Biochemist: The target is a phage tail assembly protein from Nostocales: MSYREFSFILPKGLIDSNDEIHRYGKMRSTTGKDEIIIQQDVQVQKFAEYGVLVTLSRVITELGHLSQITPKLLEQLFLVDLVYLQELYDQINQPITGGWLSEGEC

The starting binder is an antibody Fv: VH: QITLKESGPTLVKPTQTLTLTCTVSGFSEKVPDDHWIRQPPGKALEWLGVITYYGGKEYNAAFMSRLTITKDNSKNQVVLTMNNMDPVDTATYYCARDDLKTQSLDYWGQGTLVTVSS VL: DIQMTQSPSSLSASVGDRVTITCKASQDVKDRLAWYQQKPGKAPKLLIYDVSKRATGVPDRFSGSGYGTDFTFTISSLQPEDIATYFCQQNENIRYTFGQGTKLEIK

Predicted structure:
């Protein structure tokens, strides 16, 4: 099974160094490997709030035409875009009691 | 038990602006995407646009110049504004909400017929 | 924009028949294809998502298959309540598009 991807549209968009605005993207569910890598990150250990940027940089699989998605790049997000992405991440990865499963219906 | 209901005028004159409101109740998710779709009588469904919870937007290219979708989360309302109405815009207008499990349009309003004529 | 073309535009079949409707995309939409049922005077209802997965409460006689650009929707044994128009829809692109619809009638 491959990762399931969830499309998103940023309210304002990430502006890159060429002044191009990137609004459309895709996010996957997190994995155990992601959690390990995030917990071991040196910036996260020093500054726990940086964990959100490291997390998003790993699970965002597409953002416009950007070739690489790094925590430093995501520092440029407008606050409303960051809040939206965090809430989407939480919805995608929440435990299921009456919601949805990512999964093996086959 | 999410419900959607379209409201607004059912008769509009050519050149006037249409404003439709979709009221959503029974909200259970924090980041829903809301869509507008229309269907001319006896014809196919035509996607008009989408708005995300915090206002990310995309429109059908054929309507971009005269179409605006806005959202008021405090009232659970999604608003369609369409300028310069023409008789060919006569259609049933639906609002719909996607679901993260299906990533498809699970929730639809009942629709409202809007007639554009003199 | 991605164009979705359904075949046939209409069809008549008898109760118990196997019914097949096809949908062709102008570009690769991978597995991001849905099927909707619309009865006269009603809003569409989601039947199939991600090509082959049935929405909650949808009977087993409805199924779908395909990948990329060519998709098939099947009713294994037509029932009287299945009289409707059926639409395919891609959601790989952020600008969704619907097929033109297939009107299904009972002989």

How does it sit?

Structural biologist: Every structure and binding effect here is a model's prediction, not an experimental finding. Numbering is sequential along each chain; binder residues carry VH or VL, and all others are the target's.

VH Val31 and VH Tyr54 lie against the helix around Tyr84 and Glu87, while VH Leu100 reaches Phe6. On the strands, VH Thr52 meets Ile9 and VL Ile94 meets Tyr24. Salt bridges join VL Asp50 to Arg4, VL Glu92 to Lys26, and VH Glu58 to Arg23.

Biochemist: What happens with VH Thr52 to Phe, VH Leu100 to Phe and VL Ile94 to Phe?

Structural biologist: The threonine touches Ile9, the leucine Phe6, Gln91 and Trp100, and the isoleucine Tyr24. This variant ranks far lower. It has no reliable placement on the target, so crowding by the rings is only a guess.

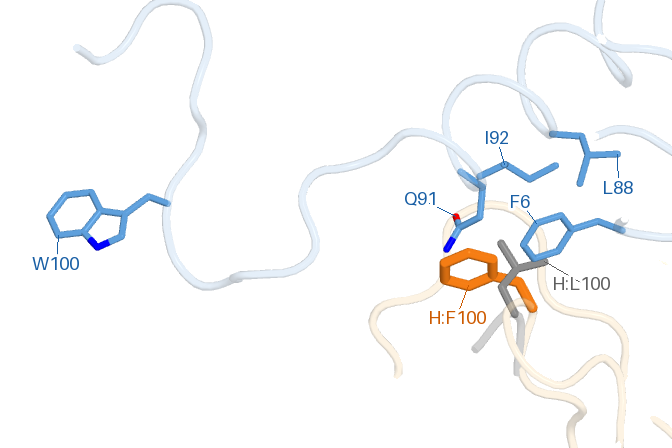
VH Leu100 to Phe near Phe6, Gln91 and Trp100, with the old side chain gray, the new orange and target residues blue. Here and below, any dashes link polar atoms that lie close in one sampled model; only those that persist from model to model count as bonds in the text.

Biochemist: And VH Thr52 to Val, VH Gly56 to Asp and VL Tyr49 to Lys?

Structural biologist: The threonine rests on Ile9, the glycine skims Ile9 through Pro11, and the framework tyrosine grazes Arg4. The combination is predicted to be severely damaging. The modelled complex is too uncertain to show why.

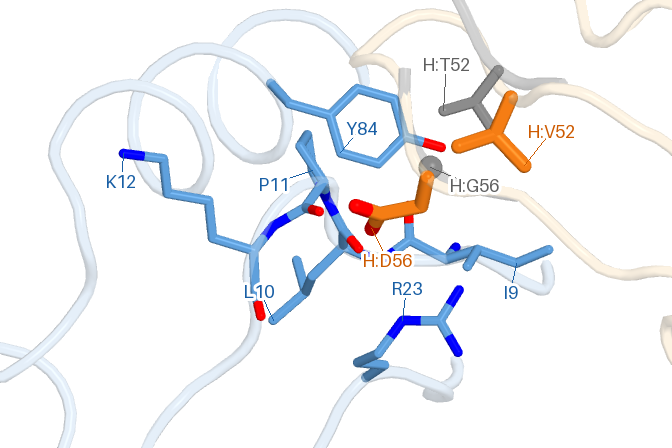
VH Gly56 to Asp and VH Thr52 to Val, overlaid on the earlier pose near Ile9, Leu10 and Pro11.

Biochemist: What about VH Asp99 to Thr with VL Ile94 to Val?

Structural biologist: The aspartate has no lasting target contact; the isoleucine lies against Tyr24. The pair is expected to help and becomes the baseline, the design that subsequent changes build on. The valine touches both Ile9 and Tyr24, perhaps fitting better, though removing the charge could also matter.

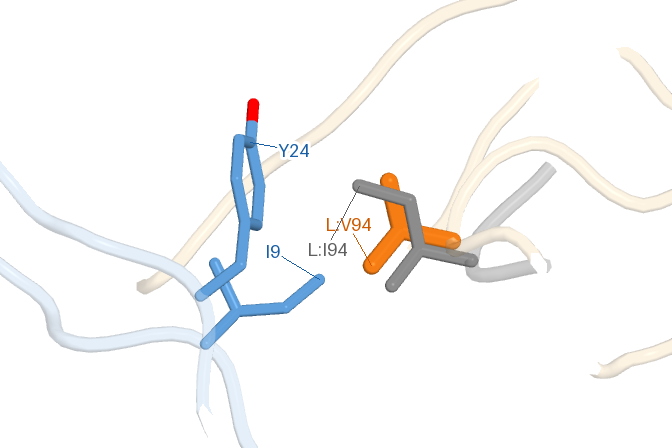
VL Ile94 to Val beside Ile9 and Tyr24.

Biochemist: How about VH Val31 to Ser, VL Asp50 to Tyr and VL Val94 to Trp?

Structural biologist: VH Val31 contacts Tyr84, Glu87 and Leu88, the aspartate pairs with Arg4, and VL Val94 spans Ile9 and Tyr24. The modelled interaction gets much weaker. No dependable arrangement emerges; lost helix packing, lost charge pairing or tryptophan's bulk could each contribute.

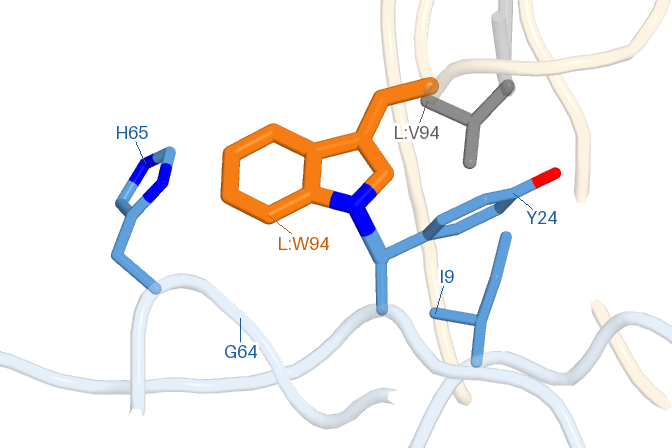
VL Val94 to Trp near Ile9, Tyr24 and His65.

Biochemist: Suppose we take VH Glu29 to Ser, VH Thr52 to Asn and VL Arg32 to Tyr?

Structural biologist: The glutamate leans on Gln91 and the threonine on Ile9, while the arginine has no consistent partner. This ranks higher and becomes the baseline.

The serine only brushes the target, but the asparagine touches Tyr84 and hydrogen-bonds to Ile9's backbone, and the tyrosine bonds to Glu5's backbone. VL Lys30 also gains a salt bridge with Glu5. Satisfying exposed backbone groups plausibly helps offset the loss of the Arg23 bridge and of VH Tyr54's hydrogen bond to Glu87.

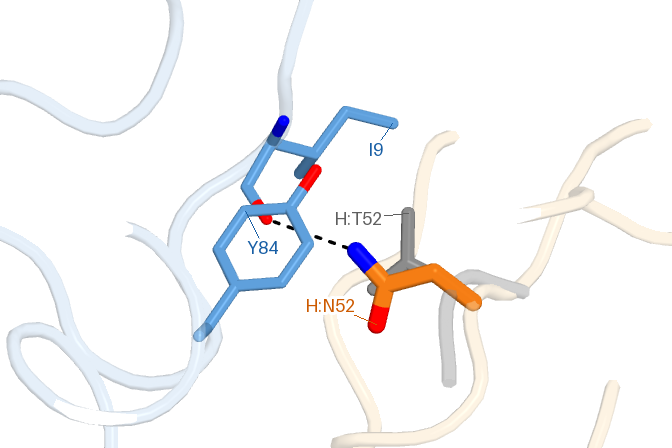
VH Thr52 to Asn beside Ile9 and Tyr84.

Biochemist: What of VH Asn52 to Leu with VL Asn91 to Leu?

Structural biologist: The first holds Ile9's backbone and touches Tyr84; the second has no regular target contact. These are expected to hurt badly. The binder's position becomes uncertain, but leucine's side chain cannot hydrogen-bond, which may be part of the cost.

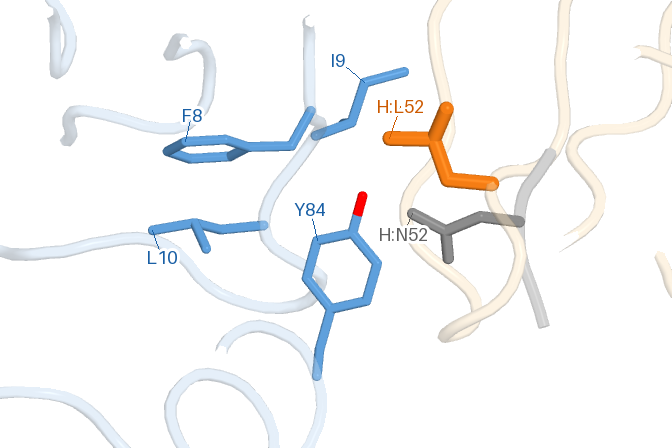
VH Asn52 to Leu, superimposed on the earlier pose near Ile9 and Tyr84.

Biochemist: And VH Val31 to Phe, VH Pro32 to Asp and VL Val94 to Ile?

Structural biologist: VH Val31 now meets Glu87, Leu88 and Gln91, the proline nothing consistently, and VL Val94 Ile9 and Tyr24. The variant ranks lower. Phenylalanine adds Tyr84, aspartate finds no partner and isoleucine keeps both contacts. With mixed gains and losses nearby, the contacts don't explain the drop.

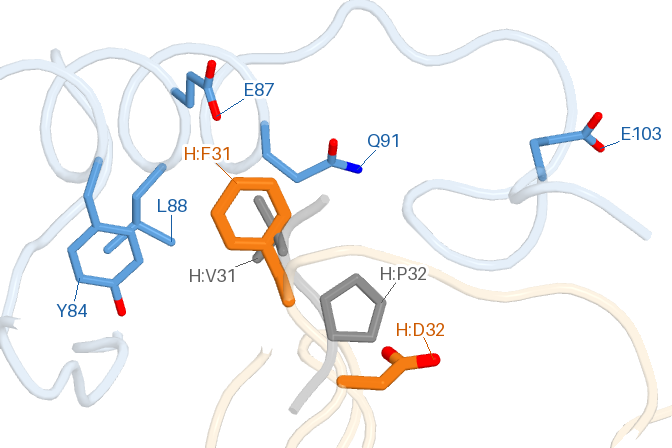
VH Val31 to Phe and VH Pro32 to Asp near Tyr84, Glu87, Leu88 and Gln91.

Biochemist: What follows from VH Val31 to Met, VH Asp33 to Ala and VH Glu58 to Ala?

Structural biologist: The valine sits on that same helix patch, the aspartate lacks a stable contact, and the glutamate touches and hydrogen-bonds to Tyr24. The set is predicted to be beneficial and is carried forward as the baseline.

Methionine adds Tyr84, VH Ala58 still touches Tyr24, and VH Tyr54 regains Pro11 and its Glu87 bond. VH Ala33 remains unengaged. Flexible packing may help, as may shedding negative charge near an acidic stretch of target, but their shares can't be separated.

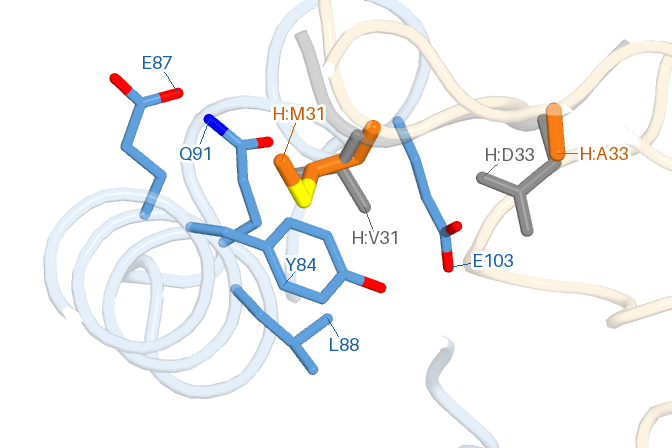
VH Val31 to Met and VH Asp33 to Ala near Tyr84, Glu87, Leu88 and Gln91.

Biochemist: How do VH Asn52 to Thr, VL Asp50 to Trp and VL Arg95 to Ile fare?

Structural biologist: The asparagine bonds to Ile9's backbone, the aspartate pairs with Arg4, and the arginine grazes Tyr24. The modelled interaction gets weaker. Threonine loses the bond, isoleucine disengages, and tryptophan lies against Arg4. Although VL Asp31 takes over the salt bridge, hydrogen bonds to Arg4 and Ser7 disappear, suggesting a poorer polar fit.

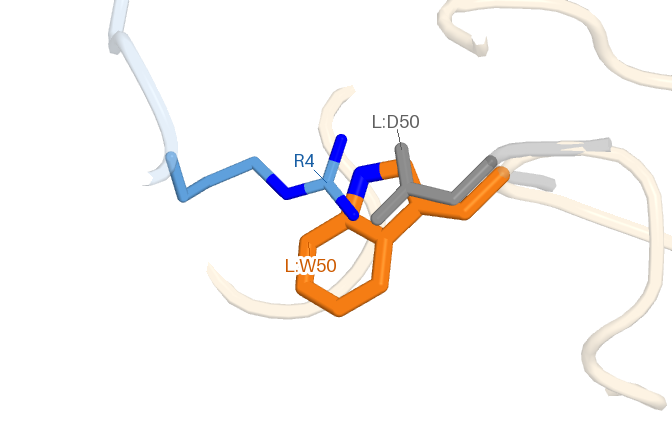
VL Asp50 to Trp beside Arg4.

Biochemist: And VH Met31 to Asn, VL Tyr32 to Asn and VL Val94 to Thr?

Structural biologist: Methionine covers Tyr84, Glu87, Leu88 and Gln91, tyrosine bonds to Glu5's backbone, and valine contacts Ile9 and Tyr24. The changes are predicted to be deleterious. Threonine preserves its contacts, but VL Asn32 loses Glu5 and VH Asn31 keeps only Gln91. A new hydrogen bond there apparently cannot repay those losses.

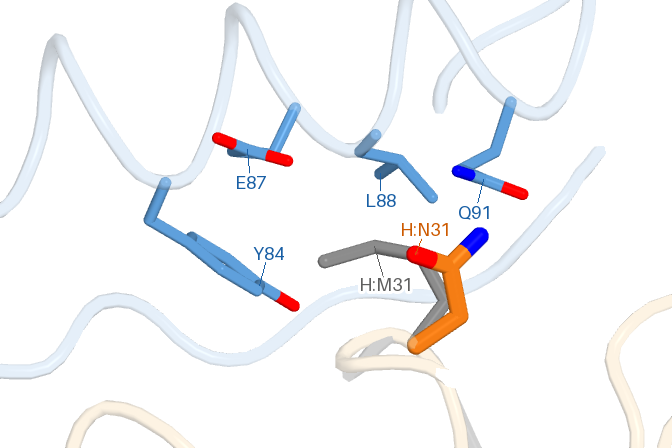
VH Met31 to Asn with Tyr84, Glu87, Leu88 and Gln91.

Biochemist: What about VH Met31 to Phe, VL Tyr32 to His and VL Asp50 to Tyr?

Structural biologist: The originals engage the helix, Glu5's backbone and Arg4, respectively. This ranks lower. Phenylalanine misses Tyr84, and histidine scarcely reaches Glu5. The new tyrosine bonds to Glu5's backbone and rests on Arg4, but cannot pair with its charge. Those losses together probably outweigh the gains.

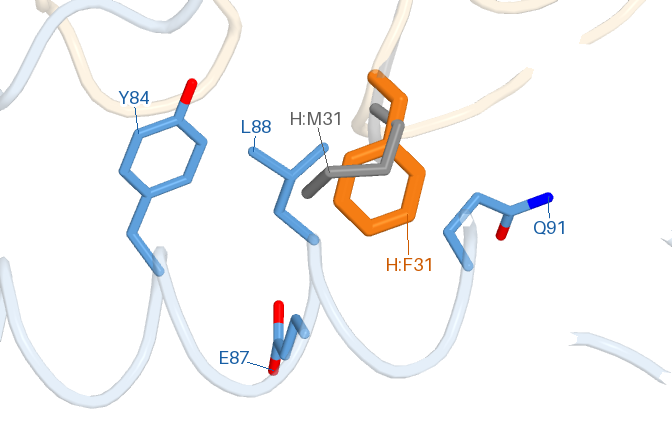
VH Met31 to Phe with Tyr84, Glu87, Leu88 and Gln91.

Biochemist: And VH Tyr54 to Asn, VH Thr102 to Glu and VL Asp50 to Tyr?

Structural biologist: VH Tyr54 nestles against Pro11, Val83, Tyr84 and Glu87, hydrogen-bonding to the last. The threonine brushes Arg4, and the aspartate pairs with it. The variant is predicted to be strongly deleterious. Asparagine retains Tyr84 and the Glu87 bond but loses Pro11 and Val83, glutamate finds no partner, and VL Tyr50 merely leans on Arg4. The lost ring's packing may matter more than its hydrogen bond.

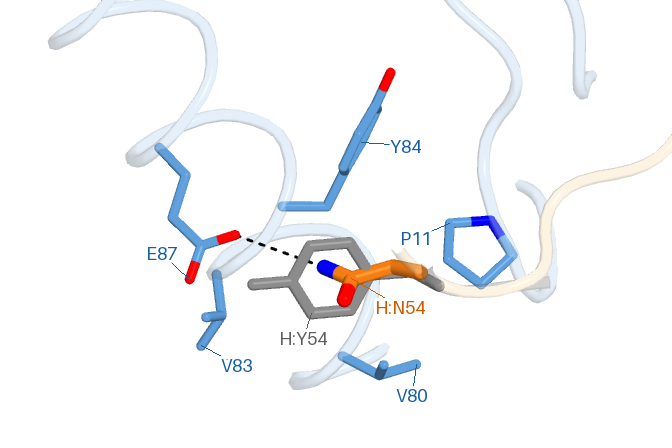
VH Tyr54 to Asn among Pro11, Val83, Tyr84 and Glu87.

Biochemist: What comes of VH Met31 to Thr, VH Tyr54 to His and VH Gly56 to Leu?

Structural biologist: The first two cover the helix, and the glycine skims Ile9 through Pro11. This ranks far below the baseline. Without a trustworthy complex, I can only suggest reduced helix coverage or too little room for leucine.

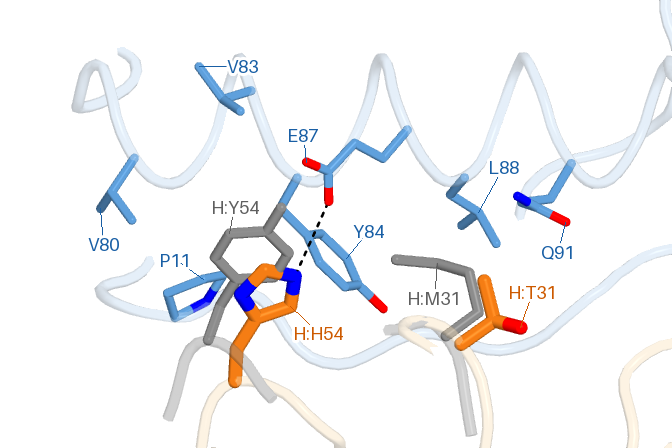
VH Tyr54 to His and VH Met31 to Thr near Pro11, Tyr84, Glu87 and Leu88.

Biochemist: How about VH Asn52 to Phe with VH Lys57 to Leu?

Structural biologist: The asparagine bonds to Ile9's backbone; the lysine lightly contacts Ile9 and Tyr24. The pair is expected to hurt greatly. Leucine stays peripheral, while phenylalanine touches Ile9 without the bond and VH Tyr54 loses Pro11. Despite new contacts elsewhere, the ring probably disturbs this loop's seating.

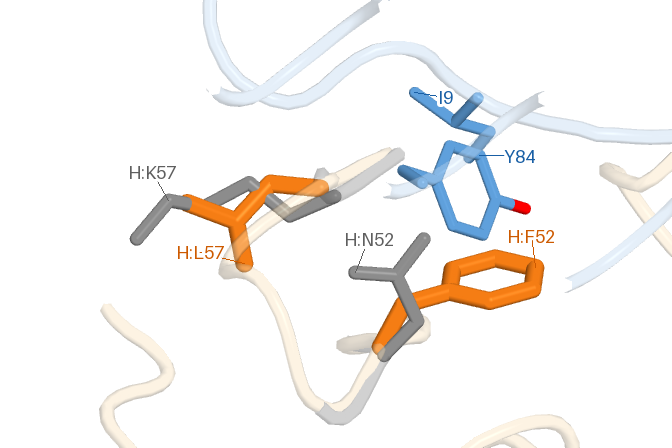
VH Asn52 to Phe and VH Lys57 to Leu with Ile9 and Tyr84.

Biochemist: And VH Met31 to Val with VH Lys57 to Glu?

Structural biologist: Methionine spans the helix from Tyr84 to Gln91, and lysine grazes Ile9 and Tyr24. The result is predicted to be roughly neutral, so the baseline stays. Valine gives up Tyr84, glutamate remains marginal, and VL Arg95 gains a bond to Tyr24. Unless these effects cancel, methionine offers little over valine.

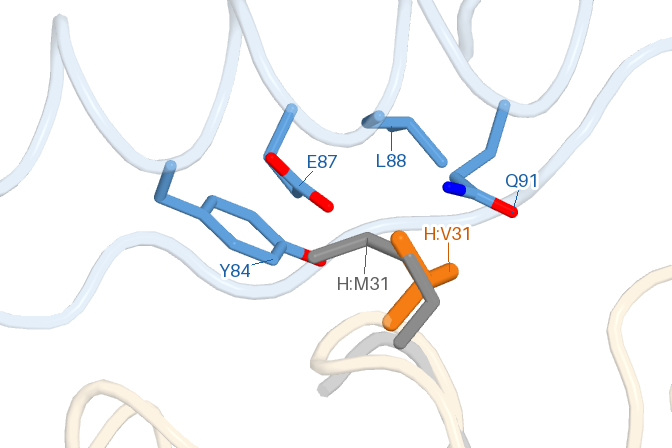
VH Met31 to Val with Tyr84, Glu87, Leu88 and Gln91.

Biochemist: What happens with VH Lys30 to Gly, VH Tyr54 to Arg and VL Tyr32 to Arg?

Structural biologist: The lysine just reaches Glu87, VH Tyr54 covers Pro11 and the helix, and VL Tyr32 holds Glu5's backbone. The modelled interaction gets weaker. Glycine grazes Gln91. VH Arg54 keeps Tyr84 and forms a salt bridge with Glu87 but loses Pro11 and Val83, while VL Arg32 approaches the likewise positive Arg4. Repulsion and lost packing likely outweigh the bridge.

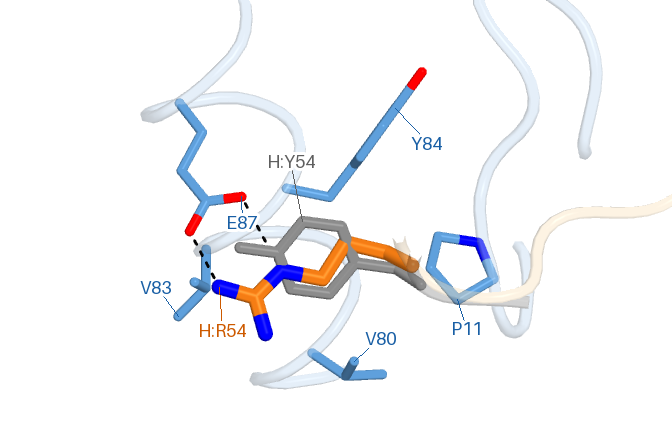
VH Tyr54 to Arg among Pro11, Val83, Tyr84 and Glu87.

Biochemist: And VH Lys57 to Val, VH Leu100 to Tyr and VL Glu92 to Asp?

Structural biologist: The lysine skims Ile9 and Tyr24, the leucine fits against Phe6, Gln91 and Ile92, and the glutamate pairs with Lys26. This variant ranks lower. Valine and aspartate preserve their predecessors' contacts. Tyrosine bonds to Gln91's backbone but loses Ile92, and its loop neighbours lose hydrogen bonds to Arg4 and Glu5, perhaps because the ring shifts the loop.

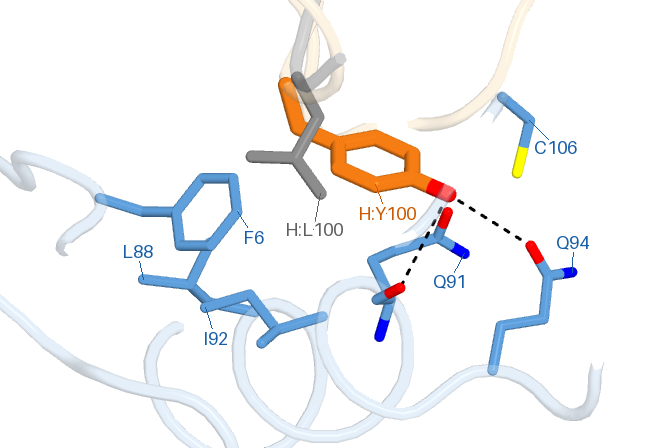
VH Leu100 to Tyr near Phe6, Gln91 and Ile92.

Biochemist: Which design is best overall?

Structural biologist: The one carrying VH Ser29, Met31, Ala33, Asn52, Ala58 and Thr99, with VL Tyr32 and Val94. It ranks far above the start and has a confidently predicted interface: VH: QITLKESGPTLVKPTQTLTLTCTVSGFSSKMPADHWIRQPPGKALEWLGVINYYGGKAYNAAFMSRLTITKDNSKNQVVLTMNNMDPVDTATYYCARDTLKTQSLDYWGQGTLVTVSS VL: DIQMTQSPSSLSASVGDRVTITCKASQDVKDYLAWYQQKPGKAPKLLIYDVSKRATGVPDRFSGSGYGTDFTFTISSLQPEDIATYFCQQNENVRYTFGQGTKLEIK

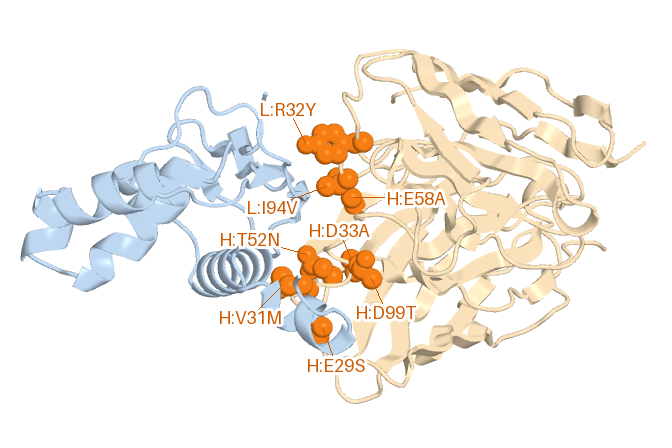
The final complex, with the target pale blue, the binder pale orange and side chains differing from the start as orange spheres.

Biochemist: So what does this target want from a binder?

Structural biologist: The changes come in groups, so individual preferences are inferences. Against the helix, the predictions favor methionine or valine at VH 31 and tyrosine at VH 54, which combines broad packing with a bond to Glu87. They favor modest aliphatic side chains on the strands: VH Leu100 at Phe6, and VL Val94 at Ile9 and Tyr24.

They also favor hydrogen bonds to the target's backbone from VH Asn52, VH Gln103 and VL Tyr32, and acids at VL 50 and VL 92 facing Arg4 and Lys26.

They argue against hydrophobic replacements at VH 52, enlarging VH Gly56, polar residues or phenylalanine at VH 31, positive charge at VL 32, and aromatic rings at VH 100, VL 50 or VL 94.